Substitutions in a nanobody against a tetratricopeptide repeat protein

The target is a tetratricopeptide repeat protein from Nonomuraea wenchangensis, possibly a single domain of it: MRAYREALRRCPDDRAALSLLGLQLIETGRAAEAVSLLVKVAGGRSRDADLLLVLGTAQLATEPERGRRTLARFLAVAPAGHPAVPRIRDLLLHPVPRYRLNVGT

The starting nanobody, numbered sequentially like the target, was: QVQLQESGGGLVQPGGSLRLSCAASGSVSDILAMGWYRQPPGKQREWVATISPTGATVYADSVKGRFAISRDNAKNTVYLQMNDLKPEDTAVYYCNAFLILGKSWGQGTQVTVSS

Backbone model:
């Protein structure tokens, strides 16, 4: 986590570093912090598939309906062959209660 | 479940090059990002580089400009091209994958840079 924060100090808009810090926060049970970090750059117009994927995953743990909408946006912009598409499509076809999607465990 | 298998380590002289590979298998749709870490002798594991599924990359300062991470989505394989190797790059290199639930790690491959 420290190395990702250092990368962001140099380039605050480094979207790869933002995504990776967001993933680390999710994995350690800090999904709300990941949402706060990512929502600033993955707003309603973002077409960055990787940012949308990480933001939507974090939102599933905190605001499930918003997370599903964000992941639907991910599917709309994901490039052909993106490896997460089958999994996300499956998640959106089946309702998943927030407590069952226990990210990081 | 995701399994990761590293390859490409070895002994090389300073200034030399190596290319590491990491092949992912199993539930590869769960992968959110892949990358490389390393553990130098007697030190803690440290982050090296990460690549997103769309090819976005980020590097640790110590390797920027010398190492290049890349991916082949059709093969679910990530590569680390290591150029201008230095003795301080000596470490066990681990592939990792961030998953929707948790992380997965490879077994590691030894890289030794010595005269």
């Amino acid at each position: 986590m420290r190395a990702y924060r250092e990368a962001l100090r140099r380039c605050p808009d480094d979207r790869a570093a933002l995504s990776l810090l967001g993933l680390q926060l999710i994995e350690t049970g800090r999904a709300a912090e990941a949402v706060s970090l990512l929502v600033k750059v993955a707003g309603g117009r973002s077409r960055d598939a990787d940012l949308l994927l990480v933001l939507g995953t974090a939102q599933l743990a905190t605001e499930p309906e918003r997370g599903r909408r964000t992941l639907a946006r991910f599917l709309a912009v994901a490039p052909a062959g993106h490896p997460a598409v089958p999994r996300i499509r499956d998640l959106l076809l089946h309702p998943v209660p927030r407590y069952r999607l226990n990210v990081g465990t | 479940q995701v399994q990761l298998q590293e390859s490409g380590g070895g002994l090389v002289q300073p200034g030399g090059s190596l290319r590491l590979s990491c092949a992912a298998s199993g539930s590869v749709s769960d992968i959110l990002a892949m990358g490389w870490y390393r553990q130098p002798p007697g030190k803690q594991r440290e982050w090296v580089a990460t690549i997103s599924p769309t090819g976005a990359t980020v590097y640790a300062d110590s390797v920027k400009g010398r190492f290049a991470i890349s991916r082949d989505n059709a093969k679910n394989t990530v590569y680390l091209q290591m150029n201008d190797l230095k003795p301080e790059d000596t470490a066990v290199y681990y592939c990792n994958a961030f998953l929707i639930l948790g992380k997965s790690w490879g077994q590691g491959t030894q890289v030794t840079v010595s005269s």

All structures and changes in binding described here were predicted, not measured.

The first candidate made the substitution D30S in CDR1, where the aspartate formed a salt bridge with target R87. It was inferior by the score to the starting design, which remained the incumbent. No reliable pose emerged, perhaps because a neutral serine cannot pair with arginine as a carboxylate does.

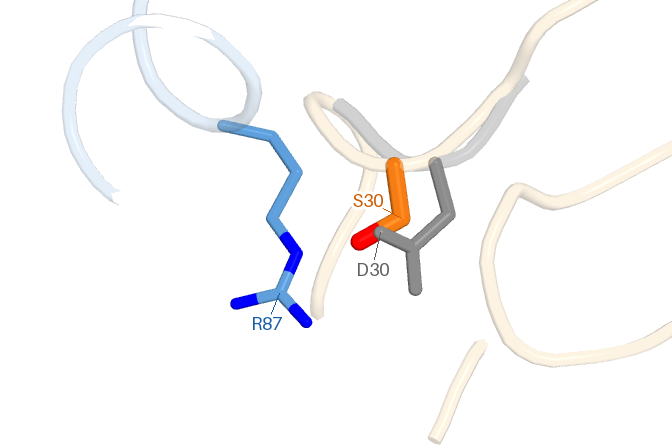
D30S beside target R87, with the old side chain in gray, the new one in orange and target residues in blue. In every panel, a dashed line is a polar contact in that particular model; some don't hold up in repeat predictions, and the text doesn't count them.

Next came S29R in CDR1 with A56S in CDR2. S29 hydrogen-bonded to the backbone of target P83 and lay against R87, while A56 grazed target A16. The score put this candidate below the incumbent. S56 packed against A16, but R29 only brushed P83, P86 and R87, and binder S52 lost its hold on target D50. An arginine may be unwelcome beside R87, though either substitution could be responsible.

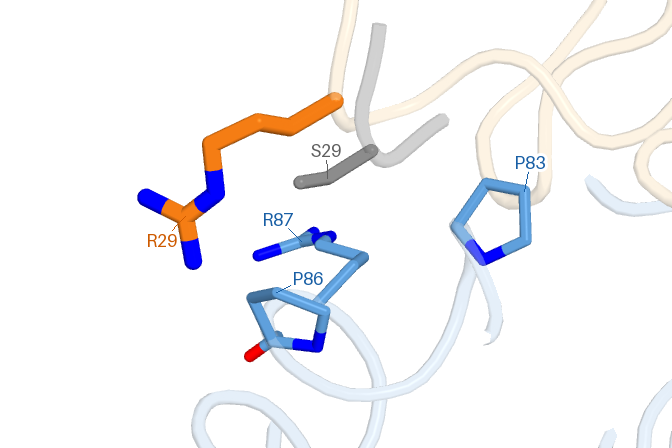
S29R with target P83, P86 and R87.

I100L altered a CDR3 residue that rested on target R87. The score was essentially unchanged, and the incumbent stayed. Leucine kept that contact and added target T57, suggesting room for more than one hydrophobic shape.

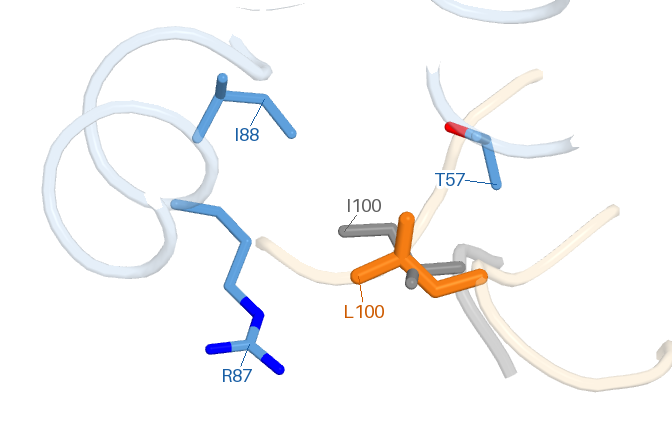
I100L with target T57, R87 and I88.

T54G and A56G were combined in CDR2. T54 hydrogen-bonded to target D50 and packed against D50 and P79, while A56 had only its light contact with A16. The pair proved inferior. G54 bonded to D50 through its backbone, but the packing disappeared, as did the bond from binder S29 to target P83. Two glycines may also have loosened the loop.

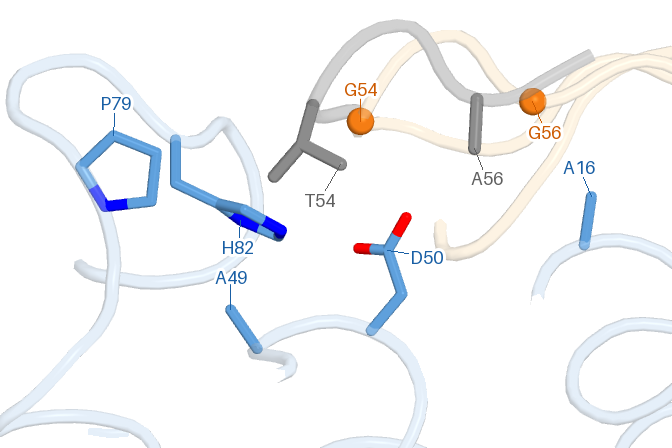
T54G and A56G with target A16, A49, D50, P79 and H82.

Another candidate paired V58I with I100M. In CDR2, V58 covered target A16, A17 and L20, while I100 leaned on R87. This one scored about level with the incumbent and was not kept. I58 met Y4, A17 and L20, and M100 shifted to T57 and I88, apparently exchanging one set of nonpolar contacts for a comparable one.

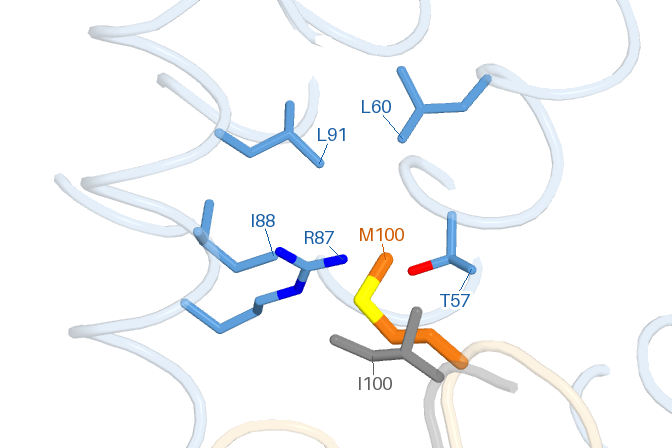
I100M with target T57, L60, R87, I88 and L91.

A56L enlarged the alanine at the edge of target A16. By the score it was inferior, and its pose was uncertain. Leucine may be too bulky here, although size would not explain the earlier glycine and serine candidates, which also carried other changes.

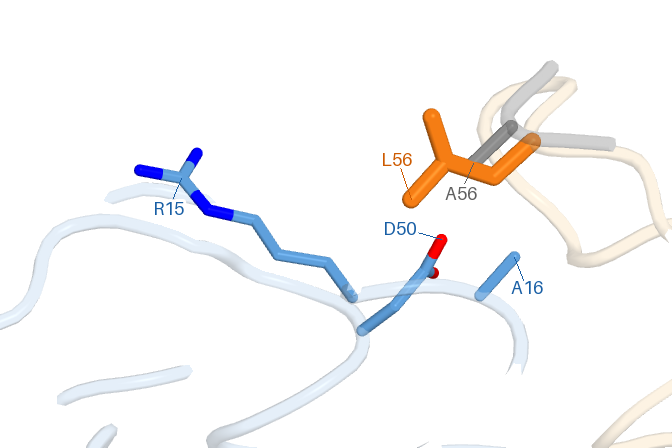
A56L with target R15, A16 and D50.

S29R was then tried with S52T. S29 contacted target P83 and R87, and S52, in CDR2, nestled against target D50 and hydrogen-bonded to it. The result was inferior to the incumbent, with no dependable pose. Threonine retains a hydroxyl, but its methyl might crowd D50, and R29 was again a possible cause.

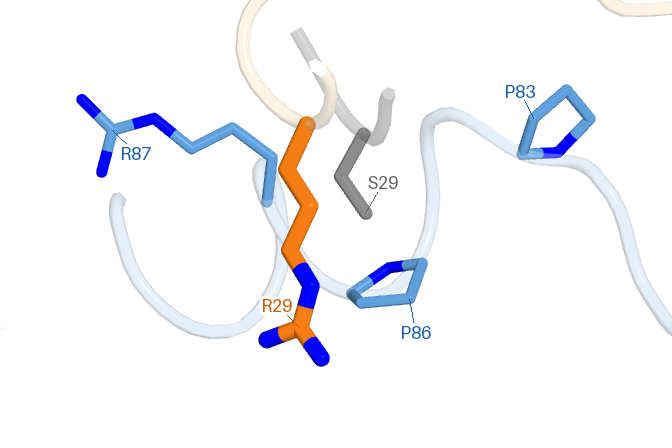
S29R with target P83, P86 and R87.

F98Y and L101G both changed CDR3. F98 packed against target L23 and Q24, while binder L101 skimmed target N102 and V103. This candidate was superior by the score and became the incumbent. Y98 kept the ring's contacts and added a hydrogen bond to Q24, while G101 had no lasting contact. Tyrosine plausibly suits a patch where nonpolar and polar residues meet, but removing the leucine may also have helped.

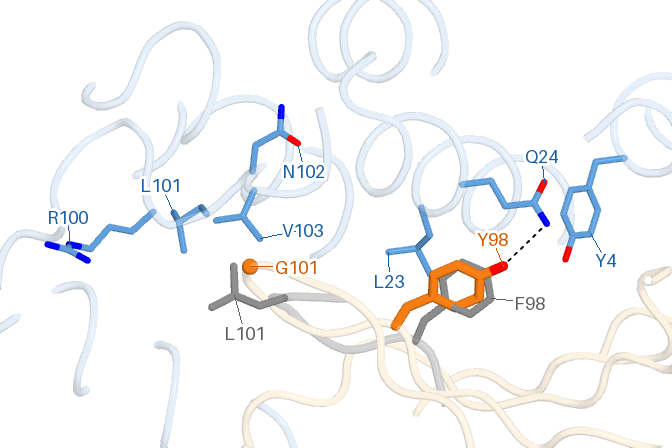
F98Y and L101G with target Y4, L23, Q24, R100, L101, N102 and V103.

I31D placed a charge in CDR1, where isoleucine made only glancing contact with target A84. It scored far below the incumbent and could not be docked with confidence. So small a contact does not explain the loss; isoleucine may support the loop's shape.

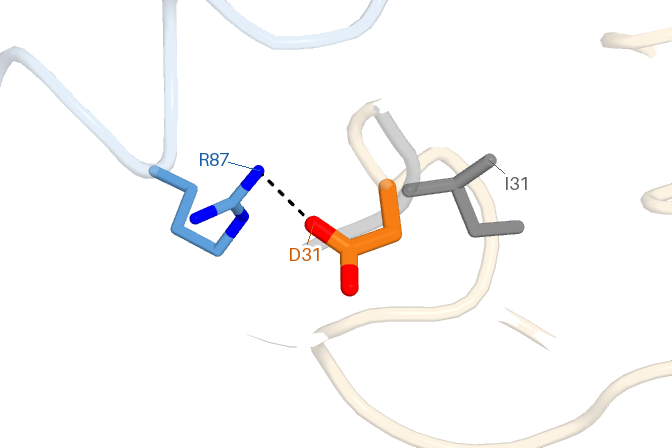
I31D with target R87.

D30Q and S52V replaced the binder's salt-bridge partner for target R87 and a hydrogen-bond partner for target D50. The candidate was greatly inferior, and no trustworthy pose was found. Glutamine lacks the charge and valine the hydroxyl, so two polar anchors were probably weakened at once.

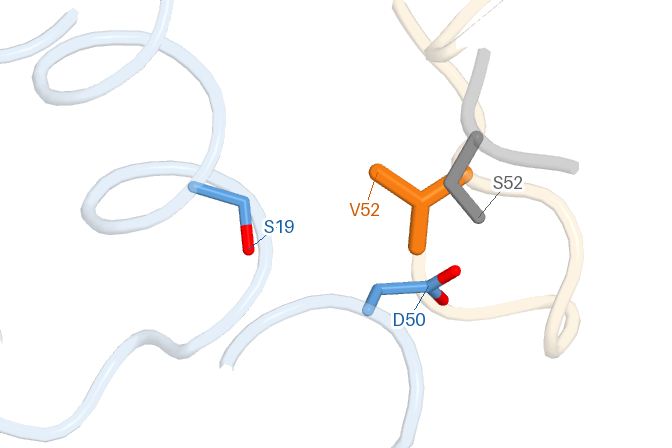
S52V with target S19 and D50.

D30H came with V58D, altering the residue paired with target R87 and the one covering target A16, A17 and L20. The score fell far short of the incumbent's, and the pose was unresolved. Histidine offers arginine no negative charge, and aspartate is costly to bury against a nonpolar patch, so both may have contributed.

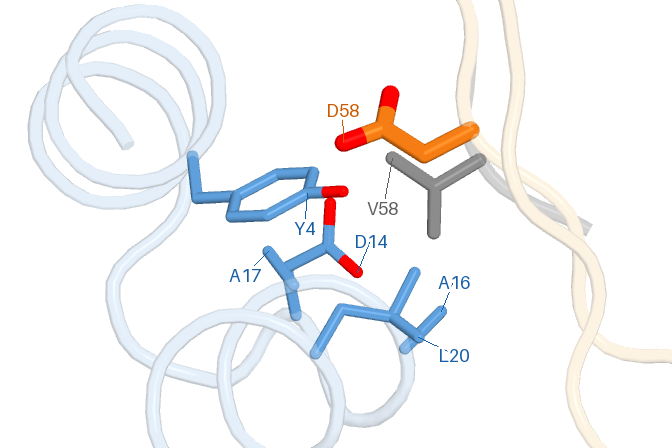
V58D with target Y4, D14, A16, A17 and L20.

L32T shortened a CDR1 side chain that lay against target L23 and L53. It was inferior by the score. Threonine reached only L53, suggesting that a longer hydrophobic side chain is needed to span both leucines.

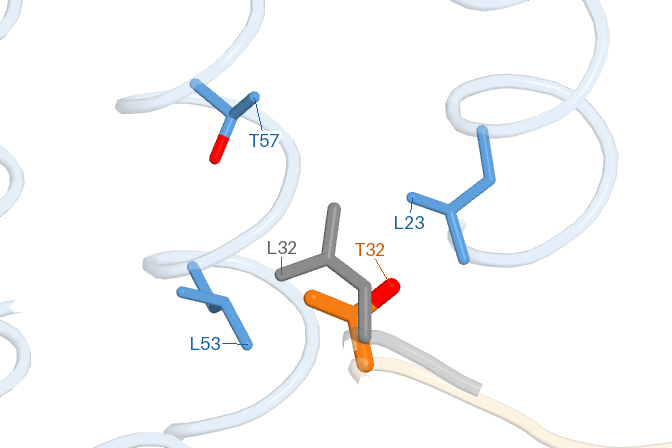
L32T with target L23, L53 and T57.

V58A was combined with G101M. The valine sat on target A16, A17 and L20, and the glycine had no regular partner. The incumbent outscored this candidate. M101 packed against the target's own L101, but A58 merely grazed L20, and the new contact probably could not offset the uncovered patch.

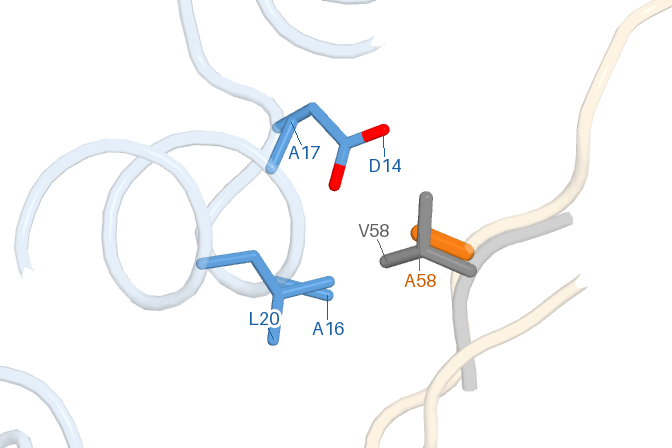
V58A with target D14, A16, A17 and L20.

T50H changed a CDR2 residue that, in the incumbent, hydrogen-bonded to target Y4 and packed against L20. The score judged it superior, and H50 was carried forward. Histidine kept the L20 contact without the hydrogen bond, so the contacts alone do not explain the gain. A compact ring may simply fit this space better.

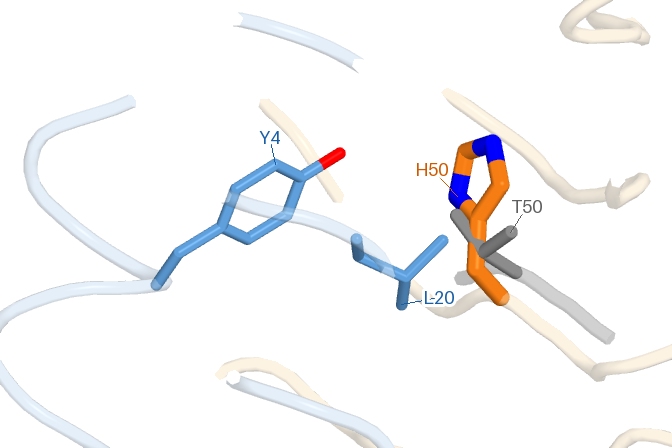
T50H with target Y4 and L20.

H50W and V58M enlarged both the histidine on target L20 and the valine on A16, A17 and L20. Together they were inferior. W50 spread over A16, S19, L20 and L23, while M58 met Y4, A16 and A17, and binder N73 came against target P83. Broader contact did not help, possibly because two bulky neighbors shifted the fit.

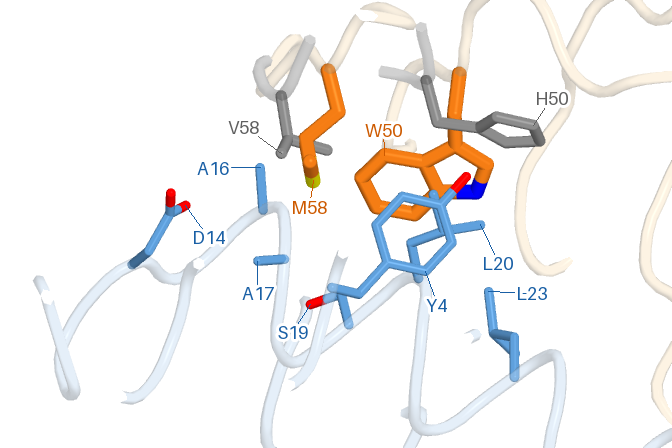
V58M and H50W with target Y4, D14, A16, A17, S19, L20 and L23.

S29F replaced a serine that by now only brushed target P83, A84 and R87. This candidate ranked as inferior. F29 packed against P86, and binder N73 again met P83. Like arginine before it, phenylalanine may be too large to leave CDR1 well seated.

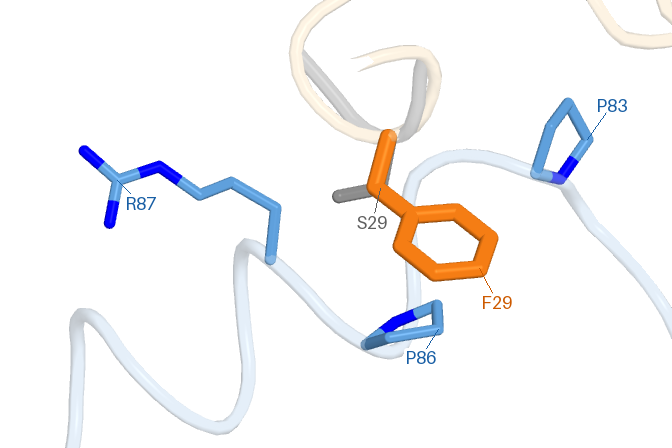
S29F with target P83, P86 and R87.

A33G in CDR1 was paired with K103S in CDR3. A33 lightly touched target L20 and L23, while K103 lay against target E27 and formed a salt bridge with it. The candidate was superior by the score and replaced the incumbent. G33 only grazed L23, and S103 packed against E27 with a hydrogen bond. Binder L32 also reached target T57, and framework Y37 bonded to target Q24. The smaller residues may have let the surfaces settle closer, though neither was tested alone.

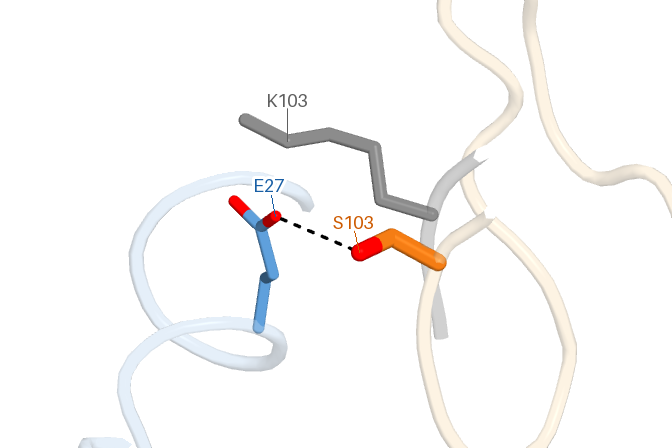
K103S with target E27.

That design, carrying A33G, T50H, F98Y, L101G and K103S, was the best overall. It was far superior to the start by the score, and its interface was predicted with confidence.

Its sequence was: QVQLQESGGGLVQPGGSLRLSCAASGSVSDILGMGWYRQPPGKQREWVAHISPTGATVYADSVKGRFAISRDNAKNTVYLQMNDLKPEDTAVYYCNAYLIGGSSWGQGTQVTVSS

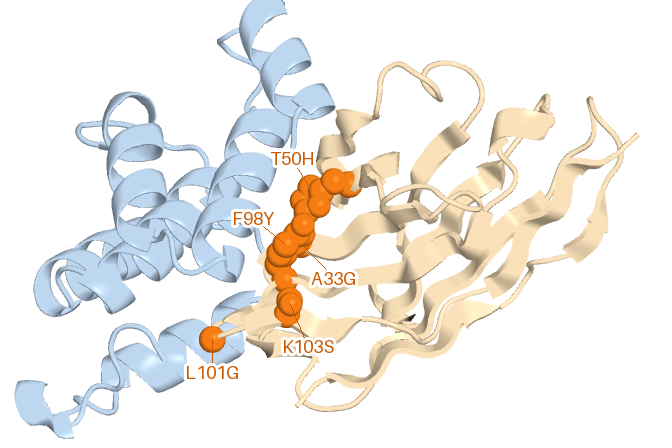
The final complex, with the target in pale blue, the binder in pale orange and side chains that differ from the start as orange spheres.

Against this target, the predictions favor polar anchors around a closely fitted hydrophobic center. The anchors are an acidic binder residue at 30 for target R87, and small hydroxyl side chains at 52 and 54 for target D50. In the center, they favor leucine at binder 32 across target L23, L53 and T57, histidine at 50 on target L20, and valine, or possibly isoleucine, at 58 near target A17. Tyrosine at binder 98 covers the target helix from L20 to E27, and serine at 103 can serve E27 without a salt bridge. Both were adopted alongside glycines, at 101 and 33 respectively, so their separate value is uncertain. Binder position 100 appears to tolerate several aliphatic side chains.

The predictions disfavor losing the charge at binder 30, adding bulk at 29 or 56, putting aspartate at 31 and shortening 32. In combined changes, they also disfavor a tiny or charged residue at 58 and enlarging 50 and 58 together. Extra contacts alone were a poor guide to predicted binding.